# Mutating a minibinder against a JAB domain-containing protein

The target is a JAB domain-containing protein from Bacillaceae.

Target sequence: MKELLFNLPDGRTLFIREPAIQKMLGYQQSNENDCEAGGILIGRILIENNHFIIDEVSEPYPTDTRKRHRFIRSQKGHQEYFNALWEEYEGRCFYLGEWHTHPEKVPLPSTVDRRGWRENLSLLYETDSLFFIIVGTEKIKVWYGKCGTGEIACMEGGWENERKTSKKTI

Starting minibinder: MIDYSKYSPEELDEAEKFAKELLHKLKNGGLSQEEMRELVKEYSEKLGNLWPLVRTAVSPTLPGAKDIDKHVEFVFKYFRRKAAE

The two are predicted to dock like this:
């Protein structure tokens, strides 16, 4: 499974690394009784150009609420997971948003999803942007949110956007 | 990047106190975003060389964080370990 690339309206780029994608795909609601899953997005803001990389995602914990059409993230588990990564990355990783699954093929945010996203965007972060990922049964969709204004937009990209790794030269 | 080795134990203790104070105000104060920015600016100006520690400790809390003191203590435990290396 490849790295996913998305473009922000201001010319910056979001990369989602393959291990994070694989974790989220493992929770796709492929069966009738599968409950929604979700977690937090953790990654880097590159110093030179302020591009974003999602390196890690948290996974559901027993204290979370998981229903067929609802996921409510509790703090327990997810905060400890973030703290461990923050220490591992020597303070150089950031909360970048949230992810969850939907049972439909091509996901769209509910009114409840959008309200929660706007609430999260109203808080203070080191990042100026948050990302919200919904994993459908056929597509992954990503929304960009601007901190401060609360503006939310669906991002262009996904597996149709490719980024080649650097090449060695002789 | 913060050079933790330049801070005394007393400076780390003082910074931890301010980090808890600021984070409690940000989370429990009922502040608008504008009021939060003004509060952060106020602390940045008054804390001088301690501000990098406080800013770092306050920033990584998740939405819905409830145990503010425990989070700040976790971060300052890390800072103290780095200062001793």
């Amino acid at each position: 499974m490849k790295e996913l690339l998305f473009n922000l309206p201001d010319g910056r780029t979001l990369f989602i690394r393959e291990p994070a994608i694989q974790k989220m795909l493992g929770y796709q609601q492929s069966n009738e009784n599968d409950c929604e899953a979700g977690g937090i997005l953790i990654g880097r803001i590159l110093i030179e150009n302020n591009h974003f990389i999602i390196d890690e995602v948290s996974e559901p914990y027993p204290t979370d609420t998981r229903k067929r059409h609802r996921f409510i993230r509790s703090q327990k588990g997810h905060q400890e997971y973030f703290n461990a990564l923050w220490e591992e990355y020597e303070g150089r990783c950031f909360y970048l948003g949230e992810w969850h699954t939907h049972p439909e093929k091509v996901p769209l945010p509910s009114t409840v999803d959008r309200r929660g996203w706007r609430e999260n965007l109203s808080l203070l972060y080191e990042t100026d942007s948050l990302f919200f990922i919904i994993v459908g049964t056929e597509k992954i969709k990503v929304w960009y949110g601007k901190c401060g204004t609360g503006e939310i937009a669906c991002m262009e990209g996904g597996w149709e956007n490719e980024r080649k790794t650097s090449k060695k030269t002789i | 990047m913060i050079d933790y080795s330049k801070y005394s134990p007393e400076e780390l203790d003082e910074a931890e106190k301010f980090a808890k104070e600021l984070l409690h105000k940000l989370k429990n104060g009922g502040l608008s975003q504008e009021e939060m920015r003004e509060l952060v600016k106020e602390y940045s100006e008054k804390l001088g060389n301690l501000w990098p520690l406080v800013r770092t400790a306050v920033s990584p809390t998740l939405p819905g964080a409830k145990d503010i003191d425990k989070h700040v203590e976790f971060v300052f435990k890390y800072f103290r370990r780095k200062a001793a290396e």

All structures and binding effects described here are computed, and none has been measured.

## Step 1: P63F and A65M

The mutant ranks far worse than the starting design. Binder loop residue P63 lies against target Y95, N120, L123 and Y125, and its backbone hydrogen-bonds to target R73, while A65 only grazes target Q75 and Q79. With both enlarged, no reliable binding pose emerges, perhaps because the loop no longer fits.

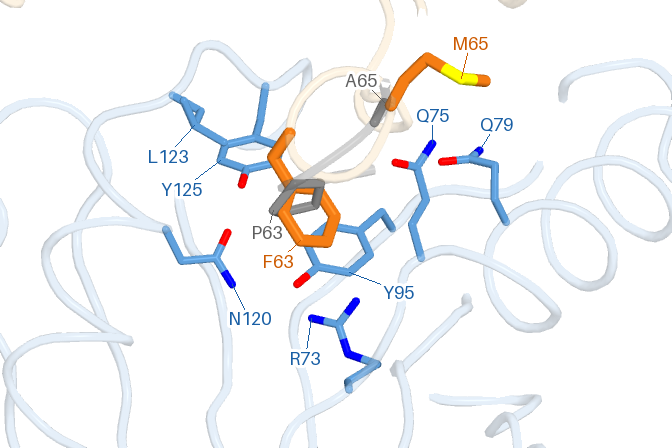
P63F and A65M near target R73, Q75, Y95 and Y125, with old side chains gray, new ones orange and target residues blue. Only one of the repeated predictions is pictured each time, with dashes for its possible hydrogen bonds; a bond that most other predictions lack is treated as absent in the text.

## Step 2: L62Q and P63M

This pair underperforms badly in silico. The binder's L62 nestles among target I40, H78, Q79, F82 and Y95, with a backbone hydrogen bond to Q79. Glutamine brings a polar amide to largely hydrophobic surroundings, and methionine removes proline's backbone constraint. Either could explain why the complex cannot be placed with confidence.

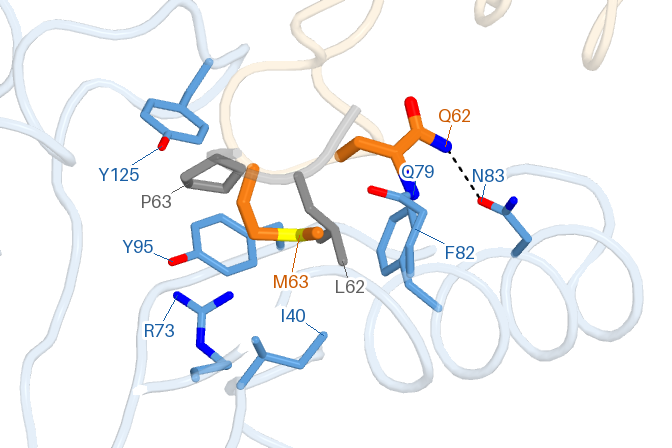
L62Q and P63M near target I40, R73, F82 and Y95.

## Step 3: Q33P and P60L

The result ranks better and becomes the incumbent. In binder helix 2, P33 stays against target S122 but gives up glutamine's hydrogen bonds to the target backbone. In helix 3, L60 keeps proline's contact with target F82 and W86 and adds a backbone hydrogen bond to target Q79.

Binder R55 and V58 now reach target L124, and R55 bonds to the target Y125 backbone. Binder M36 leaves target L124, and binder F74 and V75 leave target W86. The interface seems to resettle, and neither mutation can take sole credit.

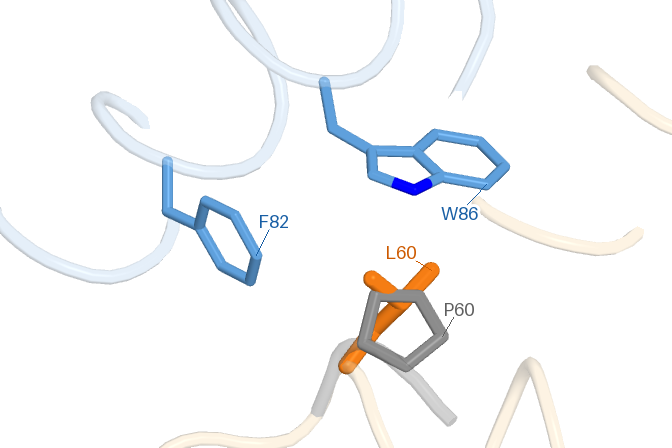
P60L beside target F82 and W86.

## Step 4: R55W and R81G

A weaker binder is expected. Binder R55 forms a salt bridge with target E126, as does R81, in helix 4, with target E87. Tryptophan still hydrogen-bonds to E126 but loses the charge and arginine's contacts with target L124 and Y125, while glycine leaves the interface. Losing these charge pairs is a plausible cost.

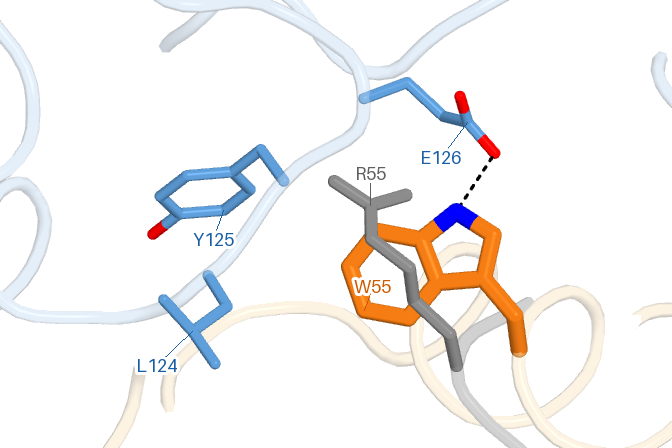
R55W beside target L124, Y125 and E126.

## Step 5: P63A and F74Q

These mutations are computed to be unfavorable. Binder A63 retains target N120 but loses target Y95, L123 and Y125 and the backbone bond to R73. In helix 4, Q74 only brushes target N83, where phenylalanine rested. Proline's ring probably both fills its site and shapes the loop, although F74Q may share the blame.

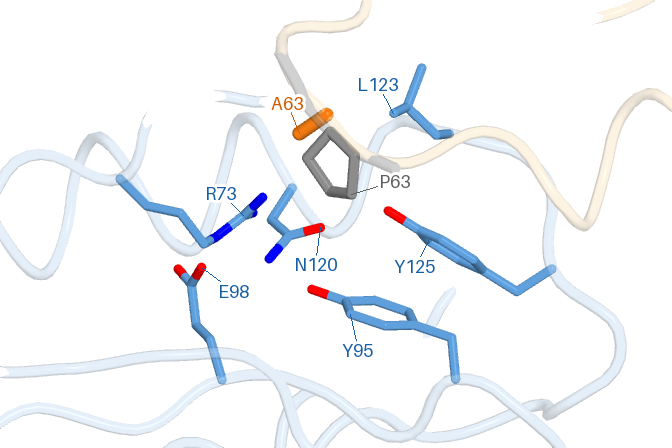
P63A among target R73, Y95, N120, L123 and Y125.

## Step 6: A65V and K82A

The variant ranks far below the incumbent. Binder residue 65 touches target Q75 as either alanine or valine, K82A removes a marginal contact with target E90, and binder R55 slips off target L124. Such small contact changes do not explain so large a drop.

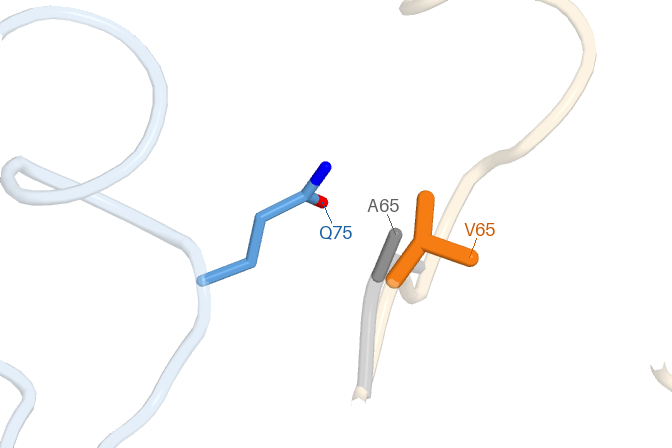
A65V beside target Q75.

## Step 7: R37F and S59E

A much weaker binder is expected. Binder R37, in helix 2, only skims target G148, whereas S59, in helix 3, sits against target Y125 and E126. The mutant has no dependable pose. A larger, negative side chain beside E126 could be repelled, though R37F may also contribute.

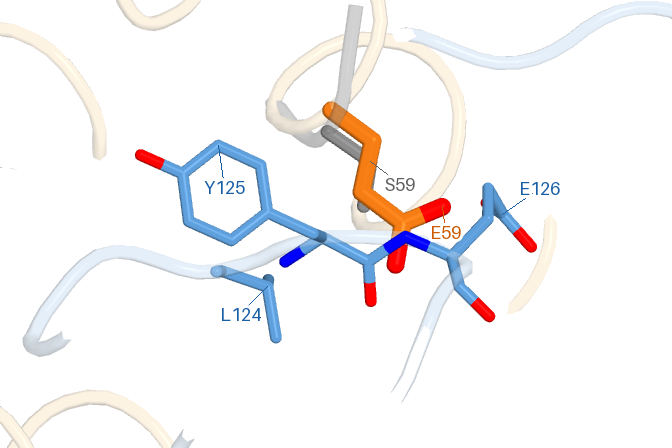
S59E near target L124, Y125 and E126, with the variant laid onto the earlier design's pose.

## Step 8: L60F

The ranking is essentially unchanged, so the incumbent stays. Binder F60 keeps leucine's contacts with target Q79, F82 and W86 and also reaches N83. Binder K70 gains a salt bridge to target E80, but R55 loses target L124 and K66 loses its backbone bond to target Q75. An aromatic ring appears to fit without net benefit.

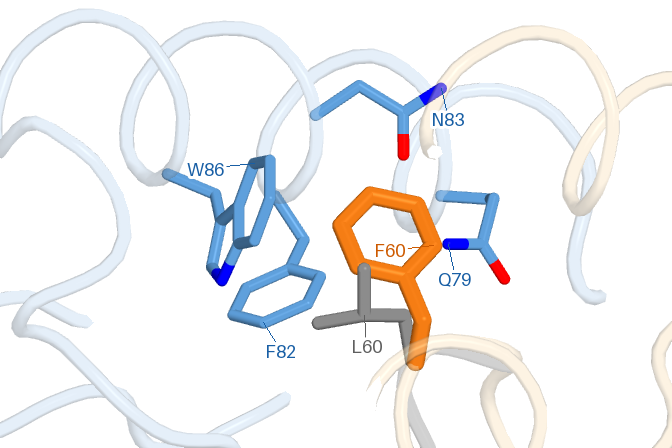
L60F beside target Q79, F82, N83 and W86.

## Step 9: V58I and K66P

This pair is computed to be neutral and is not kept. In binder helix 3, isoleucine covers target L124 as valine does, a conservative hydrophobic exchange. In the loop, P66 still touches target Q75, though without lysine's backbone hydrogen bond.

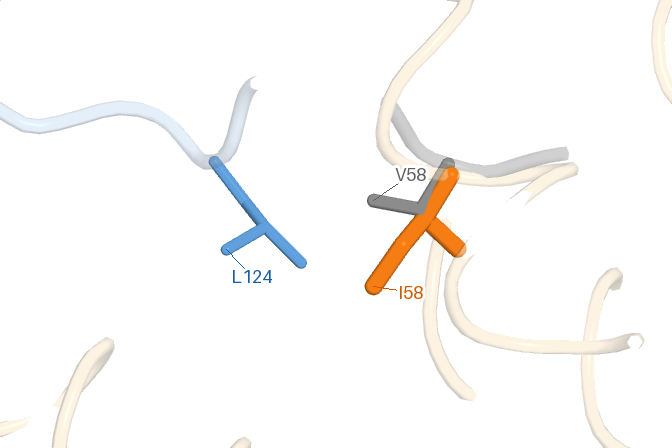
V58I beside target L124.

## Step 10: T56V

The mutant ranks level with the incumbent, which is retained. Threonine and the similarly shaped valine both make only glancing contact with target W86 and E126, so this helix 3 hydroxyl seems dispensable. Binder F74 regains target W86 without evident benefit.

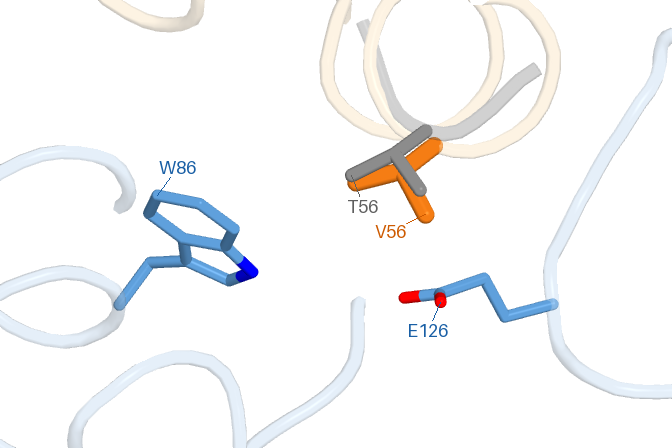
T56V near target W86 and E126.

## Step 11: R55M and K66E

The design underperforms in silico. Binder M55 loses all of arginine's contacts: target L124, the Y125 backbone and the E126 salt bridge. Binder E66 no longer hydrogen-bonds to target Q75. Together with step 4, this suggests that position 55 needs a positive hydrogen-bond donor, though neither step isolates it.

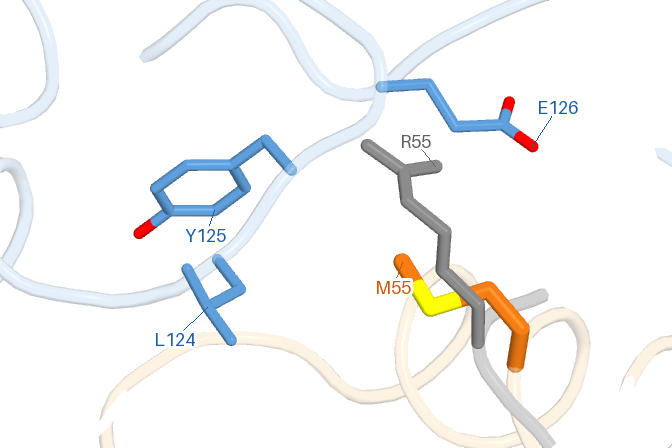
R55M near target L124, Y125 and E126.

## Step 12: S59E and L62F

The combination is computed to be strongly unfavorable, and its pose is unresolved. Glutamate again replaces the small binder serine beside target E126. Phenylalanine may also crowd the space that leucine fills among target I40, H78, Q79 and Y95.

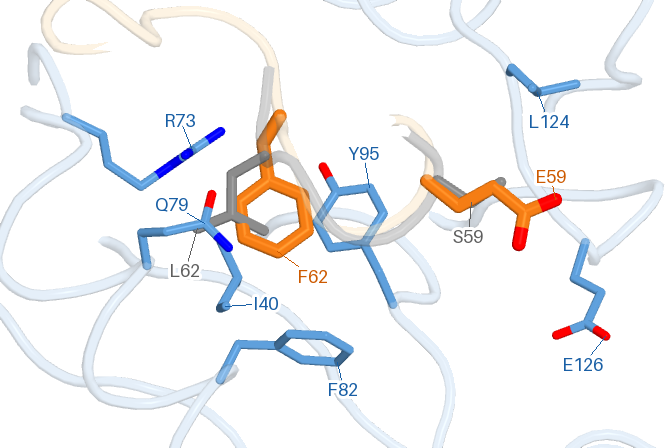
S59E and L62F near target I40, Q79, Y95 and E126.

## Step 13: K41E and L60P

This variant ranks worse. Binder residue 41, in helix 2, has no lasting target contact in either form. The restored P60 keeps leucine's contacts, including the backbone bond to target Q79, and binder F74 regains target W86. However, binder V58 loses target L124 and S59 loses target Y125. Proline may subtly shift helix 3, but the charge reversal could also matter.

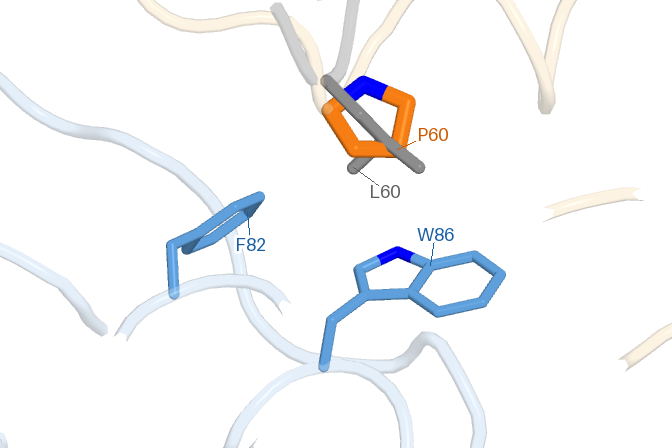
L60P beside target F82 and W86.

## Step 14: L62T and F74I

In silico, the mutant underperforms by a wide margin. Binder T62 adds a hydrogen bond to target Q79 and touches F82, but no longer reaches I40 or H78. Binder I74 keeps only a faint contact with target N83. The new polar bond apparently cannot repay the packing lost at the two positions.

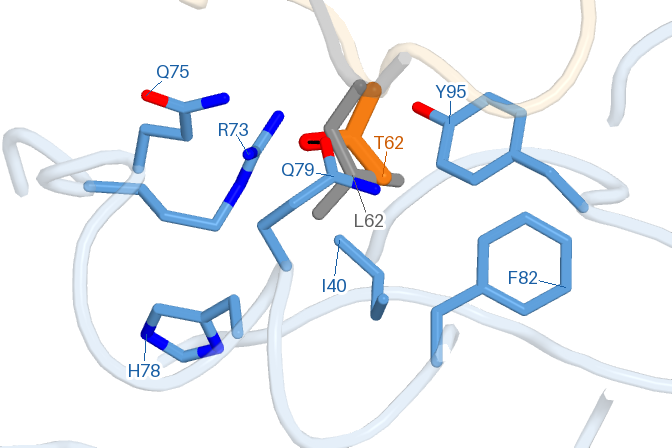
L62T among target I40, H78, Q79, F82 and Y95.

## Step 15: P33Q and K82G

The expected binding is much weaker. Binder Q33 touches target S122 as proline does, without recovering its original hydrogen bonds. G82 drops the slight contact with target E90, and binder K66 loses its bond to target Q75. The contacts hardly account for the decline. Glycine may destabilize helix 4, but the drop with alanine in step 6 hints that lysine itself matters.

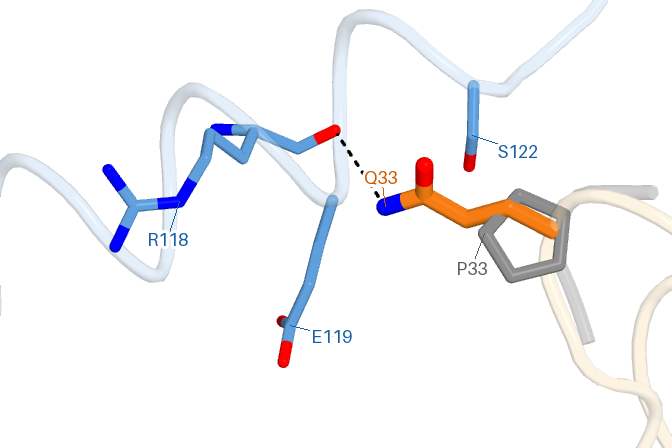
P33Q near target R118, E119 and S122.

## Step 16: K27H and M36R

The pair outperforms the incumbent in silico and replaces it. In binder helix 1, H27 reaches target L123, where lysine made no persistent contact. In helix 2, R36 keeps methionine's contact with L123 and adds a salt bridge to target E119 and a hydrogen bond to S122. Arginine's long stem and charged tip seem suited to this mixed surface, though the credit cannot be divided.

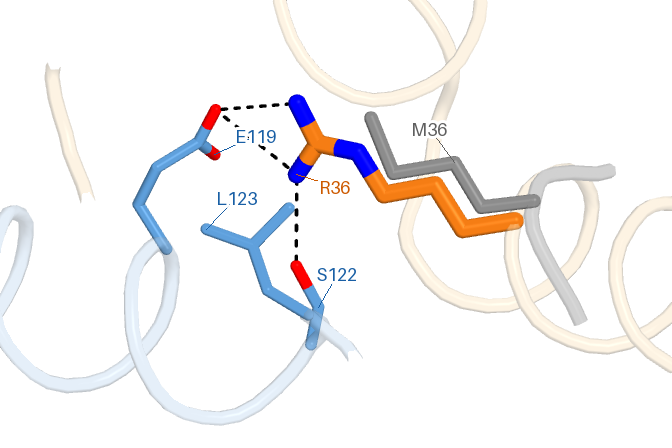
M36R beside target E119, S122 and L123.

## Step 17: L60T

This mutant is expected to be a stronger binder and is kept. Binder T60 preserves the contacts with target F82 and W86 and the backbone bond to Q79. The gains lie elsewhere: binder S59 hydrogen-bonds to target E126, H71 hydrogen-bonds to target Q79, and F74 returns to target W86. A compact side chain without proline's backbone constraint may let its neighbors settle more closely.

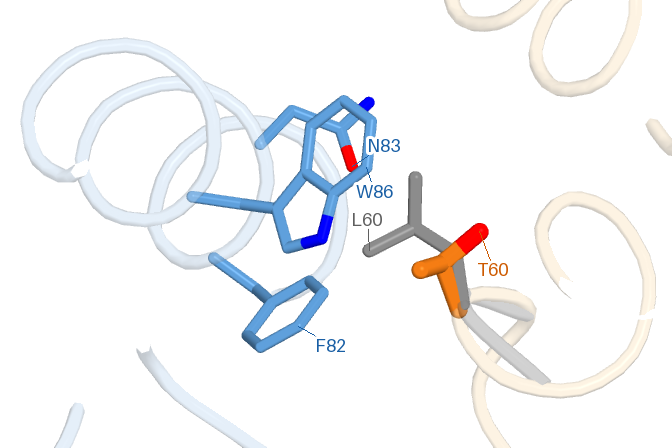
L60T near target F82, N83 and W86.

## The final design

The best design carries K27H, Q33P, M36R and P60T, the last by way of leucine. It ranks far better than the start, and its interface is predicted with confidence.

Final sequence: MIDYSKYSPEELDEAEKFAKELLHKLHNGGLSPEERRELVKEYSEKLGNLWPLVRTAVSTTLPGAKDIDKHVEFVFKYFRRKAAE

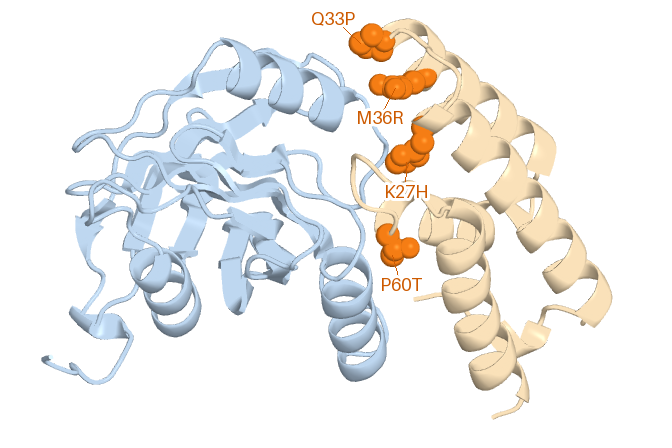
The final complex, with the target pale blue, the binder pale orange and side chains that differ from the start as orange spheres.

## What this target wants

The predictions favor a binder loop with leucine at 62, against target I40, H78 and Y95, and proline at 63, against target Y95, N120, L123 and Y125. Its backbone bonds to target R73, Q75 and Q79. Every variant altering 62 or 63 ranks lower, although each carries a second mutation.

In helix 3, the favored residues are a compact threonine at 60 against target F82 and W86, a small serine at 59, and valine or isoleucine at 58 against target L124. The clearest isolated gain is L60T. Binder H27 and P33 contact target L123 and S122, respectively, while aromatic F74 and Y78 cover target W86.

The predictions also favor positive side chains facing the target's glutamates: binder R36 with E119, R55 with E126, K70 with E80, R81 with E87 and K82 with E90. Mostly on the evidence of paired mutations, they disfavor neutralizing binder 55, 81 or 82, placing glutamate at 59, replacing F74, enlarging 65, or changing the size or polarity of 62 and 63.